# Nanobody design review: a DUF3240 domain-containing protein

The target is a DUF3240 domain-containing protein from a Rhodocyclaceae bacterium.

Target sequence: MSSTRHNACLKLILPSALEEQVIDHLLRHPEGVGPFLAYRADGHGRPGSIASSGEQVRGRAARVVVEIQLDAGRAPALVAGLKAELPNADIAWWLTPLMDSGDFS

Starting nanobody, numbered sequentially rather than by an antibody scheme: QVQLVESGGGLVQAGGSLRLSCAASGSISGMAYTGWYRQAPGKQRELVAAINSGGKITYADSVKGRFTISRDNAKNTVYLQMNSLKPGDTAVYYCNLWIARSGLFEPYWGQGTQVTVSS

Modelled complex:
């Protein structure tokens, strides 16, 4: 019996308007994809890279972060598939090792 | 823990029908997404039919008009009615459910049920 534990976490940072489309993509492509959650965040990390074209505090980028537990080998294909479906979308991502996971059940 | 039990597979002659069931055990608040997938020997697992969280149904082109997916939320069960079966439908069929629990969407897979269509 194969393990149900995944070894990586893919984090996607995306405009709120794209949340439904990104989540639907995950649900349509479930191989190697584990549990995920989505939450709201304000984009403060690099305000100068794009959003510094003037003031933006009222225009702070409302973001959704989607955190996905998955098999590390799956991540490149998943990112590529999202890029193909959402070309030029304002989405950032990074991948980290997941040392352990579980629940209290 | 949620477990899925598929049933309803078997041997059937071409032109026949089968109804697959996938029952979720345990307490679940609701199914966010559900689908049936199949895998023939030497091929990758492919989507057959799915119901998304908004109730939209998608079918693979090869099964449209012949297969119908449905769900019964009271029984935590998903069905795939397969009519006009062809030998090319022979595969192991898997159900996949995404369930919201503790703020996470968690995927669950069944162990598969064999469908064999003889000519």
């Amino acid at each position: 019996m194969s393990s149900t534990r995944h070894n990586a976490c893919l984090k996607l940072i995306l405009p709120s308007a794209l949340e439904e489309q990104v989540i639907d993509h995950l649900l349509r492509h479930p191989e190697g994809v584990g549990p995920f959650l989505a939450y709201r965040a304000d984009g403060h990390g690099r305000p100068g890279s794009i959003a510094s074209s003037g003031e933006q505090v009222r225009g702070r980028a409302a973001r959704v972060v989607v955190e996905i537990q998955l098999d590390a080998g799956r991540a490149p294909a998943l990112v590529a598939g999202l890029k193909a479906e959402l070309p030029n979308a304002d989405i950032a991502w990074w991948l980290t090792p997941l040392m352990d996971s579980g629940d209290f059940s | 823990q949620v477990q899925l039990v598929e049933s309803g597979g078997g041997l059937v002659q071409a032109g026949g029908s089968l109804r697959l069931s996938c029952a979720a055990s345990g307490s679940i608040s609701g199914m966010a997404y559900t689908g049936w997938y199949r895998q023939a020997p030497g091929k990758q697992r492919e989507l057959v039919a799915a119901i998304n969280s908004g109730g939209k149904i998608t079918y693979a082109d090869s099964v449209k008009g012949r297969f119908t997916i449905s769900r019964d939320n009271a029984k935590n069960t998903v069905y795939l009615q397969m009519n006009s079966l062809k030998p090319g439908d022979t595969a192991v069929y898997y159900c996949n459910l995404w369930i919201a629990r503790s703020g996470l969407f968690e995927p669950y897979w069944g162990q598969g049920t064999q469908v064999t269509v003889s000519s």

All structures and outcomes here are computed predictions, not measurements.

## Trial 1: F105→Y + P107→W

Put simply, F105→Y + P107→W is predicted to make the binder stick far less tightly. In the starting design's CDR3 loop, F105 lies against target F36 and forms a backbone hydrogen bond with it, while P107 rests on target G34 and P35. The variant has no reliable binding pose. A bulky tryptophan may not fit where the compact proline sits, but the two mutations cannot be separated here. Both are dropped.

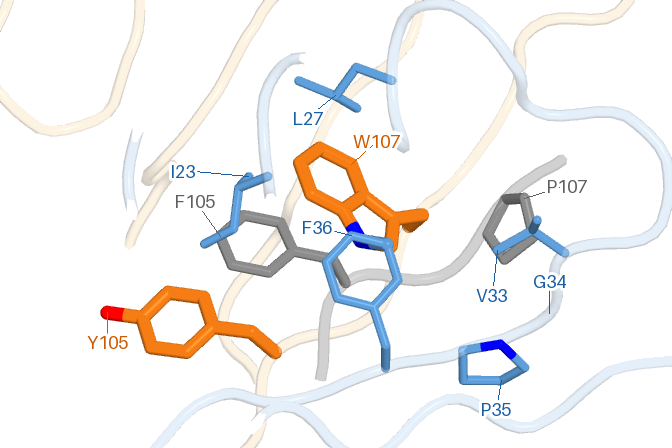
F105→Y + P107→W near target G34, P35 and F36, with old side chains in gray, new ones in orange and target residues in blue. These views use one predicted model apiece and draw its polar contacts as dashes; the text follows the consensus of the predictions, so the two can differ.

## Trial 2: Y33→H + N96→S + G103→A

One would expect the Y33→H + N96→S + G103→A variant to bind about as tightly as the starting design. In CDR1, H33 keeps the tyrosine's contact with target L27 and also reaches target F36. In CDR3, positions 96 and 103 lose their faint contacts with target P30 and L37, respectively.

Elsewhere, binder S102 meets target D103, but binder W98 leaves target V33, and binder F105 loses its packing and hydrogen bond with target F36. The gains and losses may cancel, and the starting design stays.

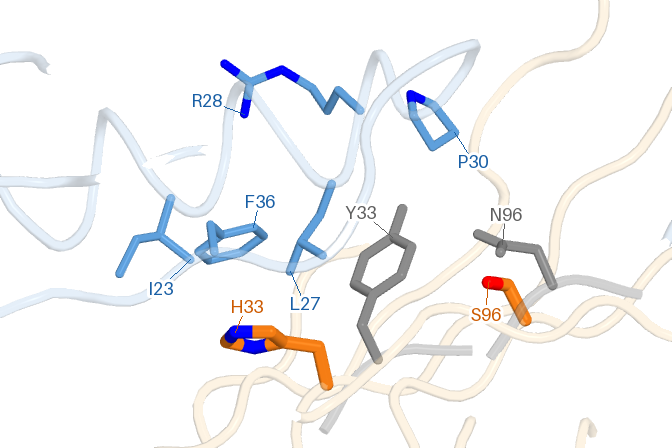
Y33→H and N96→S with target L27, P30 and F36.

## Trial 3: W98→T + L104→I + P107→Y

The W98→T + L104→I + P107→Y variant is predicted to associate less readily than the starting design. Binder W98 originally covers target L27, V33, G34 and F36, binder L104 meets target L37, and binder P107 sits on target G34 and P35. The variant cannot be placed with confidence. Threonine is probably too small to cover the tryptophan's hydrophobic patch, though any of the mutations could contribute. None is kept.

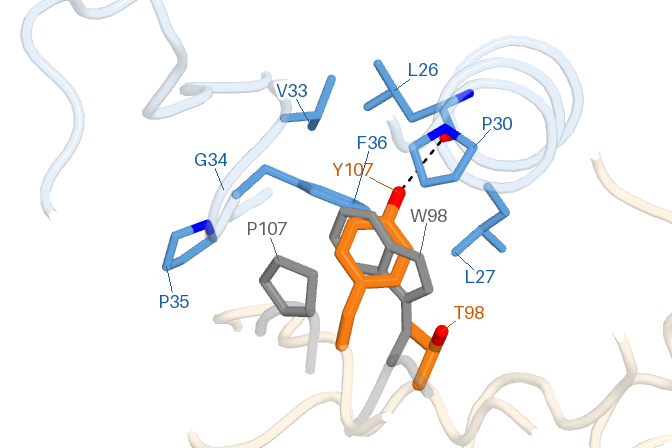
W98→T and P107→Y with target L27, V33, G34, P35 and F36.

## Trial 4: N96→I + F105→I + P107→Y

Basically, N96→I + F105→I + P107→Y pushes predicted binding downward. The original side chains graze target P30, lie against target F36 and rest on target G34 and P35, respectively. No dependable pose emerges for their replacements. Every variant so far with a large aromatic at binder position 107 fares worse, which suggests limited room, but each carries other mutations too. The starting design remains the best so far.

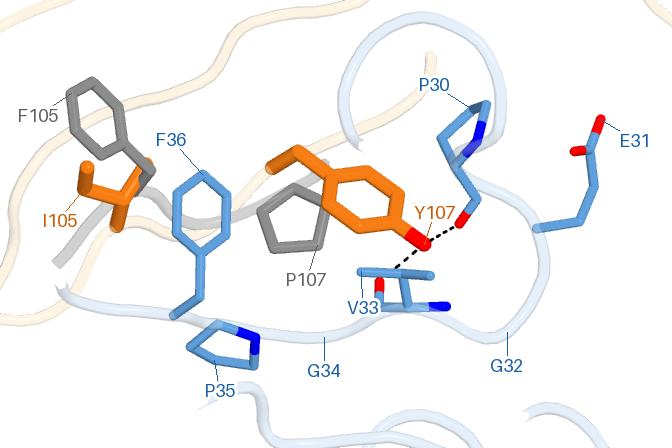
F105→I and P107→Y beside target P30, G34, P35 and F36.

## Trial 5: G103→R + F105→Y

With G103→R + F105→Y, predicted engagement with the target intensifies greatly. Binder G103 only brushes target L37, whereas R103 forms a salt bridge with target E19, packs against target A38 and hydrogen-bonds to its backbone, including through its own main chain. Binder Y105 keeps the packing and backbone hydrogen bond with target F36 and also reaches target I23.

The pose shifts as well. Binder Y33 meets target R28, and binder Y37 and W98 hydrogen-bond to the backbones of target R28 and L27, respectively, although W98 leaves target G34. A plausible reading is that CDR3 now pairs more fully with the target strand while its side chains grip the neighboring helix. Neither mutation is isolated here, and both are carried forward.

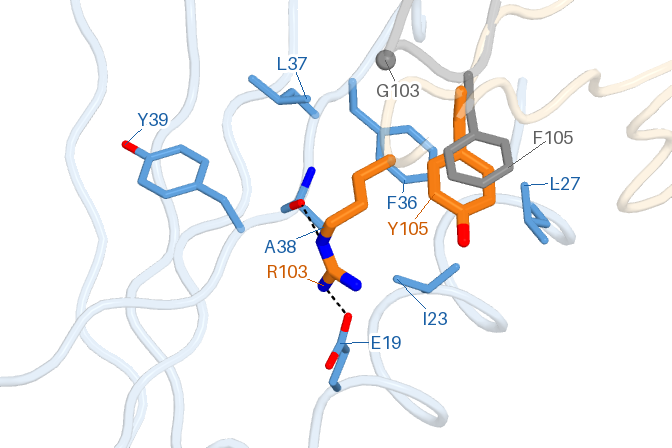
G103→R + F105→Y with target E19, I23, F36 and A38.

## Trial 6: L104→S + Y105→F + Y108→D

L104→S + Y105→F + Y108→D is computed to reduce affinity sharply relative to the best design so far. Beforehand, binder L104 contacts target L37, binder Y105 contacts target I23 and F36, and binder Y108 has no consistent partner. The variant's pose is uncertain. Losing the leucine's hydrophobic surface or the tyrosine hydroxyl at 105 could matter, as could an effect of aspartate on the loop's shape. The set is discarded.

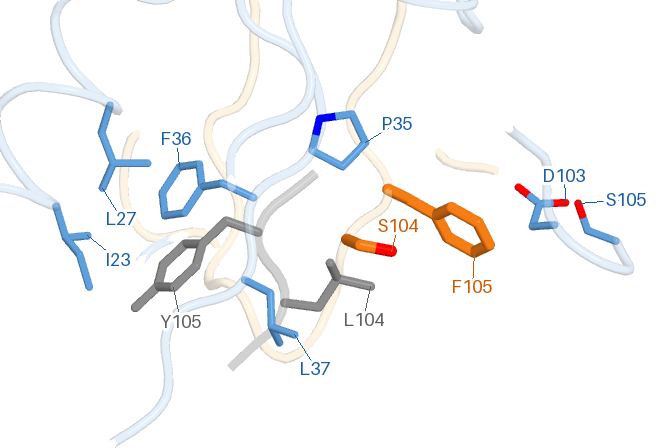
L104→S and Y105→F laid onto the earlier design's pose, near target I23, F36 and L37.

## Trial 7: N96→Y + W98→S + Y105→A

In short, N96→Y + W98→S + Y105→A gives a far looser predicted hold on the target. In the best design so far, binder N96 rests on target P30, while binder W98 and Y105 together cover target I23, L27, P30, V33 and F36. The variant finds no convincing pose. Serine and alanine probably leave much of that nonpolar surface uncovered, and the tyrosine at 96 does not rescue the design. None of these is kept.

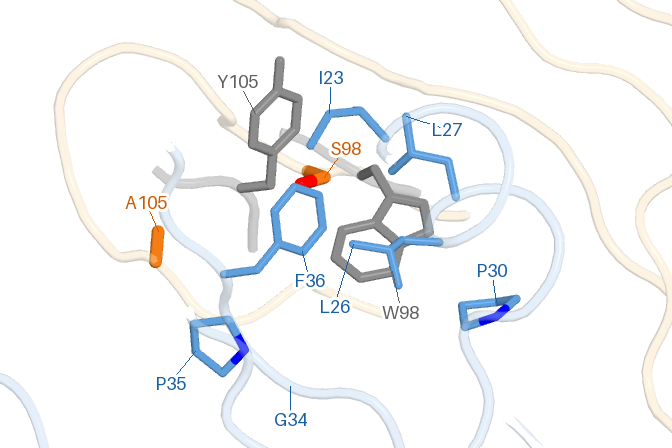
W98→S and Y105→A with target I23, L27, P30 and F36.

## Trial 8: Y33→R

One would expect the Y33→R variant to bind more tightly than the best design so far. Binder R33 lies against target L27 and R28, as the tyrosine does, and arginine's long aliphatic stem can suit such packing. However, it brings a positive charge close to target R28, and binder Y37 loses its hydrogen bond to that residue's backbone. These contacts do not explain the gain. Y33→R is carried forward.

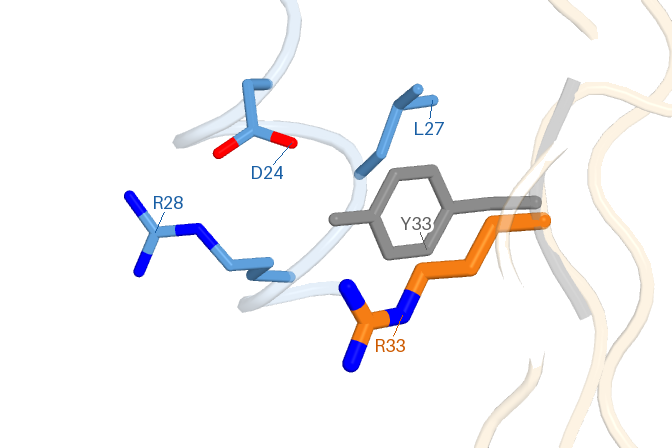
Y33→R beside target D24, L27 and R28.

## Trial 9: P107→N

As modelled, the P107→N variant associates about as readily as the best design so far. The proline's packing against target G34 and P35 gives way to hydrogen bonds from the asparagine to the backbone of target P30 and V33. A small polar side chain apparently makes up for the lost packing without adding anything more. The binder keeps P107.

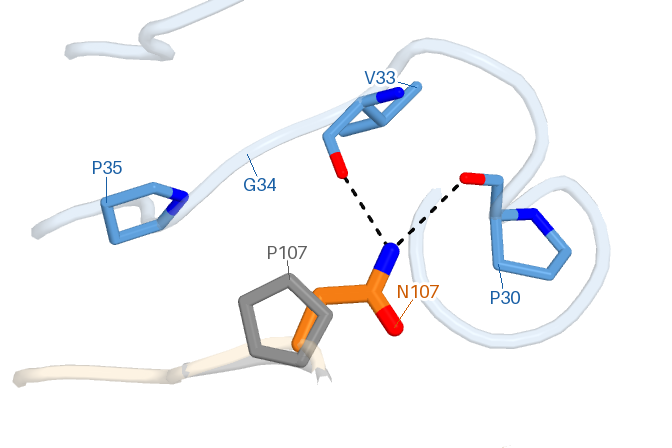
P107→N with target P30, V33, G34 and P35.

## Trial 10: S53→A + E106→N

Essentially, S53→A + E106→N leaves predicted binding where it is. Binder position 53, in CDR2, has no lasting target contact as either serine or alanine. Binder N106 settles against target P35, which the glutamate only skims, but the closer contact brings no evident benefit in this pair. Neither mutation is adopted.

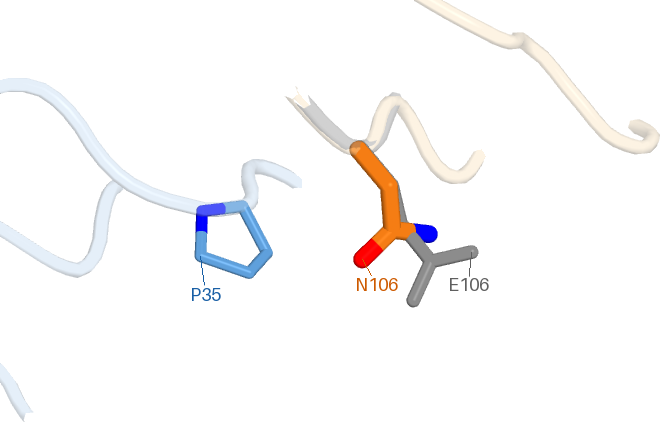
E106→N next to target P35.

## Trial 11: L104→I

With L104→I, engagement with the target is expected to fade. Both side chains lie against target L37, so a lost partner does not account for the result. Isoleucine branches closer to the backbone than leucine, which may alter the fit between binder R103 and Y105, both hydrogen-bonded to the target strand. Shape seems to matter here as well as hydrophobicity, and the leucine stays.

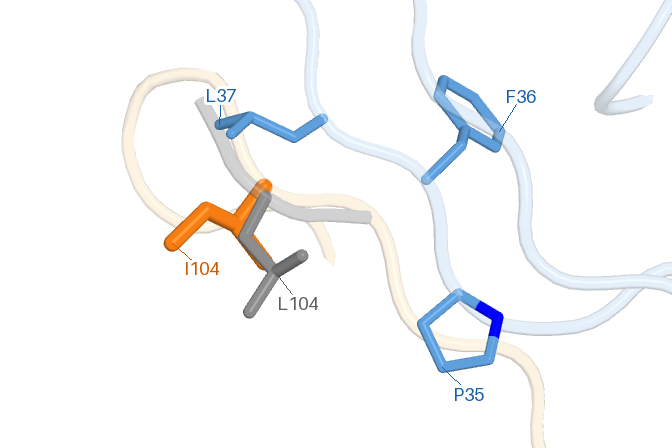
L104→I beside target P35, F36 and L37.

## Trial 12: R103→S

R103→S is predicted to be a strongly affinity-reducing mutation. Binder R103 supplies the salt bridge to target E19, along with packing and hydrogen bonds at target A38. With serine, no trustworthy pose remains. Serine has the same backbone groups but lacks the reach and charge, so this single mutation suggests that the arginine side chain itself anchors the loop. The arginine is retained.

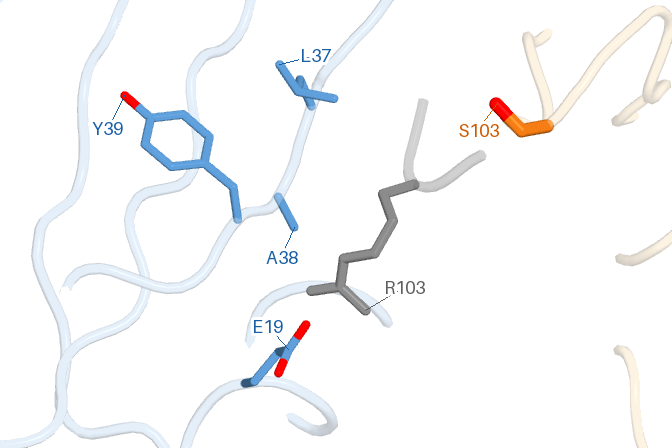
R103→S laid onto the earlier design's pose, with target E19, L37, A38 and Y39.

## Trial 13: A32→G + S102→G + Y105→N

Put simply, A32→G + S102→G + Y105→N makes the modelled binder stick much less tightly. Binder position 32 loses a marginal contact with target L27, and binder position 102 has no stable partner before or after. Binder N105 only grazes target F36, giving up the tyrosine's backbone hydrogen bond and its packing against target I23 and F36. Binder W98 also leaves target V33. The missing ring is the likeliest cause, though the added glycines may loosen the loops. The set is dropped.

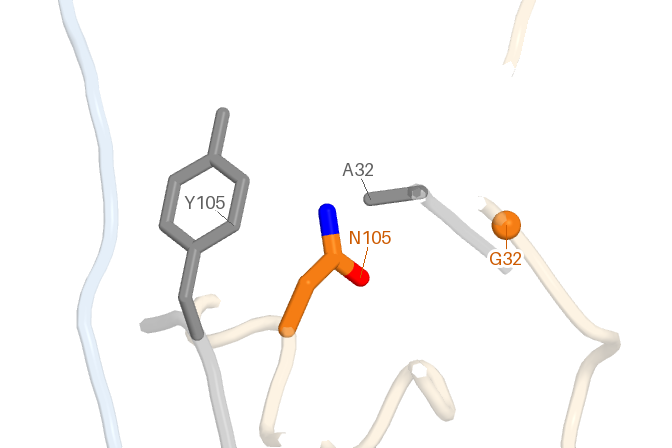
A32→G and Y105→N, with the old binder laid onto the new pose and no target residue close enough to be drawn.

## Trial 14: W98→K

One would expect the W98→K variant to bind far more weakly than the best design so far. Binder W98 spans target L27, P30, V33 and F36 and hydrogen-bonds to the backbone of target L27. The lysine variant has no well-defined placement. Lysine can donate hydrogen bonds, but a narrow, charged chain is probably a poor substitute for a broad ring on this nonpolar patch. The tryptophan stays.

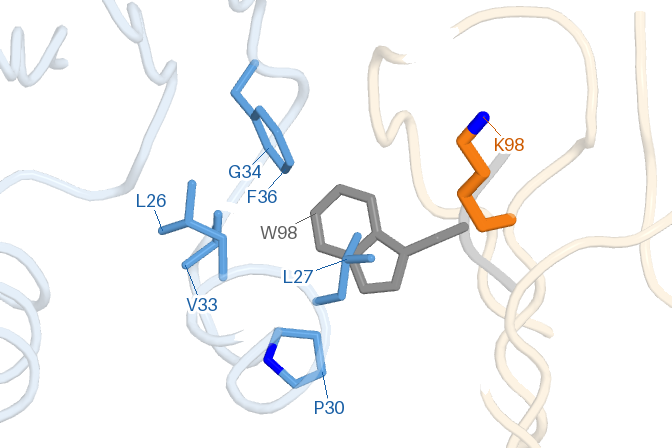
W98→K laid onto the earlier design's pose, among target L27, P30, V33 and F36.

## Trial 15: Y105→H

The Y105→H variant is computed to associate much less readily than the best design so far. Histidine preserves the packing and backbone hydrogen bond with target F36 but no longer reaches target I23, and the binder shifts. Binder R33 leaves target R28 for target I23 and a salt bridge with target E20. The backbone of target L27 hydrogen-bonds to binder Y37 instead of binder W98, and binder N96 loses target P30.

The new contacts do not compensate. The smaller, more polar ring seems unable to bridge the target's strand and helix as tyrosine does, and the tyrosine is retained.

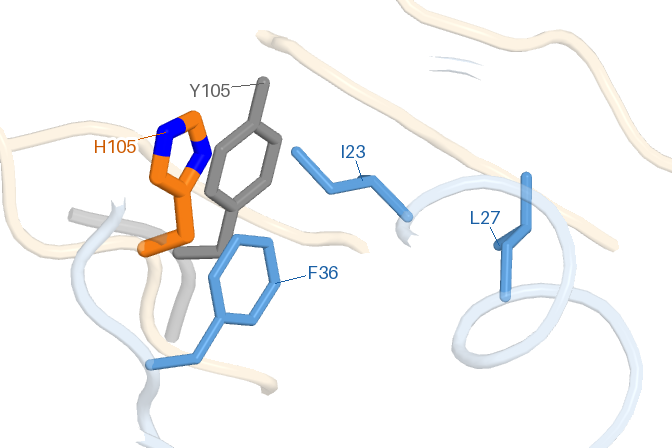
Y105→H with target I23, L27 and F36.

## Trial 16: R103→E + Y105→V

Basically, R103→E + Y105→V drives predicted binding steeply downward. It removes the arginine that pairs with target E19 and the ring that covers target I23 and F36, leaving no reliable pose. In the old arrangement, glutamate would probably repel target E19, and valine would offer much less packing surface. Their shares of the loss are unknown, and neither is kept.

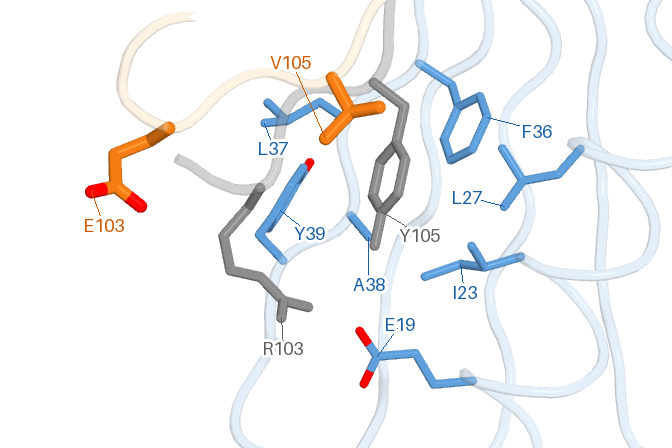
R103→E + Y105→V laid onto the earlier design's pose, near target E19, I23, F36 and A38.

## Trial 17: R103→Y

The R103→Y variant's predicted engagement with the target falls off sharply. Binder Y103 keeps the main-chain hydrogen bond with target A38 but loses the arginine's other contacts there and the salt bridge to target E19. Binder W98 also slips off target V33. Backbone pairing and a large side chain appear insufficient, which, together with the serine result, points to arginine's charge and reach. The binder keeps R103.

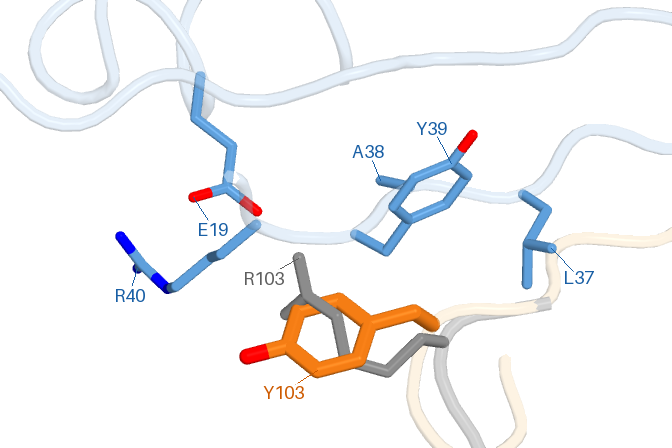
R103→Y with target E19, L37, A38 and Y39.

## Trial 18: S29→E + N52→D + S102→G

In the modelled complex, S29→E + N52→D + S102→G enhances affinity over the best design so far. These binder positions lie in CDR1, CDR2 and CDR3, respectively, and none touches the target consistently before or after, so direct contacts do not explain the improvement. The added negative charges could act at a distance, or glycine could ease the loop's geometry beside binder R103, but neither idea is tested alone. All three mutations are carried forward.

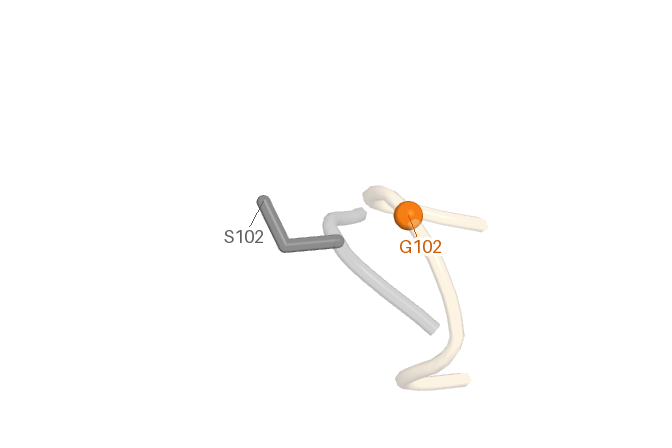
S102→G, with no target residue near enough to be drawn.

## Trial 19: A32→F + W98→L

In short, A32→F + W98→L is predicted to make the binder hold on far less tightly. Binder A32 lightly touches target L27, while binder W98 bonds to that residue's backbone and covers the surrounding nonpolar patch. The variant's pose cannot be established. Leucine is hydrophobic but lacks tryptophan's breadth and side-chain hydrogen bond donor, and phenylalanine may crowd CDR1. Either could contribute, and both are dropped.

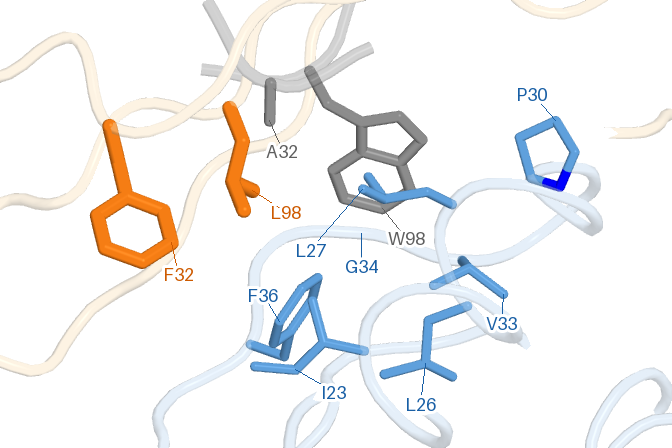
A32→F + W98→L with target L27, P30, V33 and F36.

## The resulting design

The best design overall carries S29→E + Y33→R + N52→D + S102→G + G103→R + F105→Y, from trials 5, 8 and 18. It is predicted to bind far better than the starting design, and its interface is modelled with confidence.

Final sequence: QVQLVESGGGLVQAGGSLRLSCAASGSIEGMARTGWYRQAPGKQRELVAAIDSGGKITYADSVKGRFTISRDNAKNTVYLQMNSLKPGDTAVYYCNLWIARGRLYEPYWGQGTQVTVSS

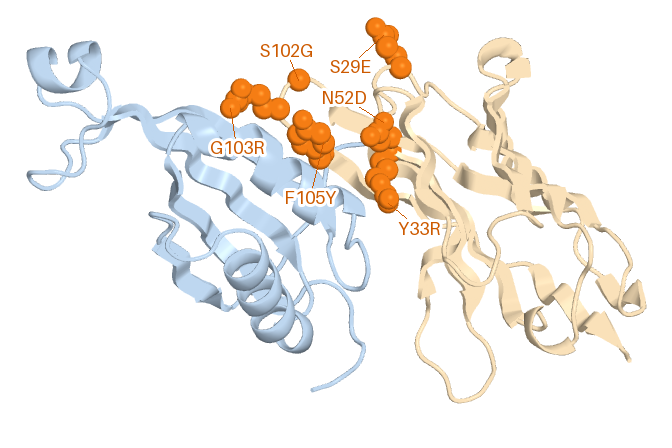
The whole final complex, with the target in pale blue, the binder in pale orange and side chains that differ from the start as orange spheres.

## What the predictions favor

The predictions favor a CDR3 that pairs its backbone with the target strand at F36 and A38 while its side chains reach the adjacent helix. Binder positions 98, 103 and 105 carry this interface. Tryptophan at 98 covers target L27, P30, V33 and F36 and hydrogen-bonds to the backbone of L27. Arginine at 103 forms the salt bridge with target E19. Tyrosine at 105 spans target I23 and F36, although its advantage over phenylalanine is never isolated.

Around this core, leucine is favored over isoleucine at binder position 104, against target L37, and arginine over tyrosine at binder position 33, against target L27 and R28. Binder position 107 accepts either proline or asparagine. In the final complex, binder Y37, N96 and W109 also gather around target P30, and binder R45 forms a salt bridge with target E31, but the framework contacts are untested. Binder positions 29, 52, 53, 102 and 106 tolerate change, with E29, D52 and G102 favored as a group.

The predictions argue against smaller or charged replacements for binder W98, neutral or acidic replacements for binder R103, and histidine or small side chains in place of binder Y105. Large aromatics at binder position 107 also look best avoided, though that evidence comes only from combined mutations.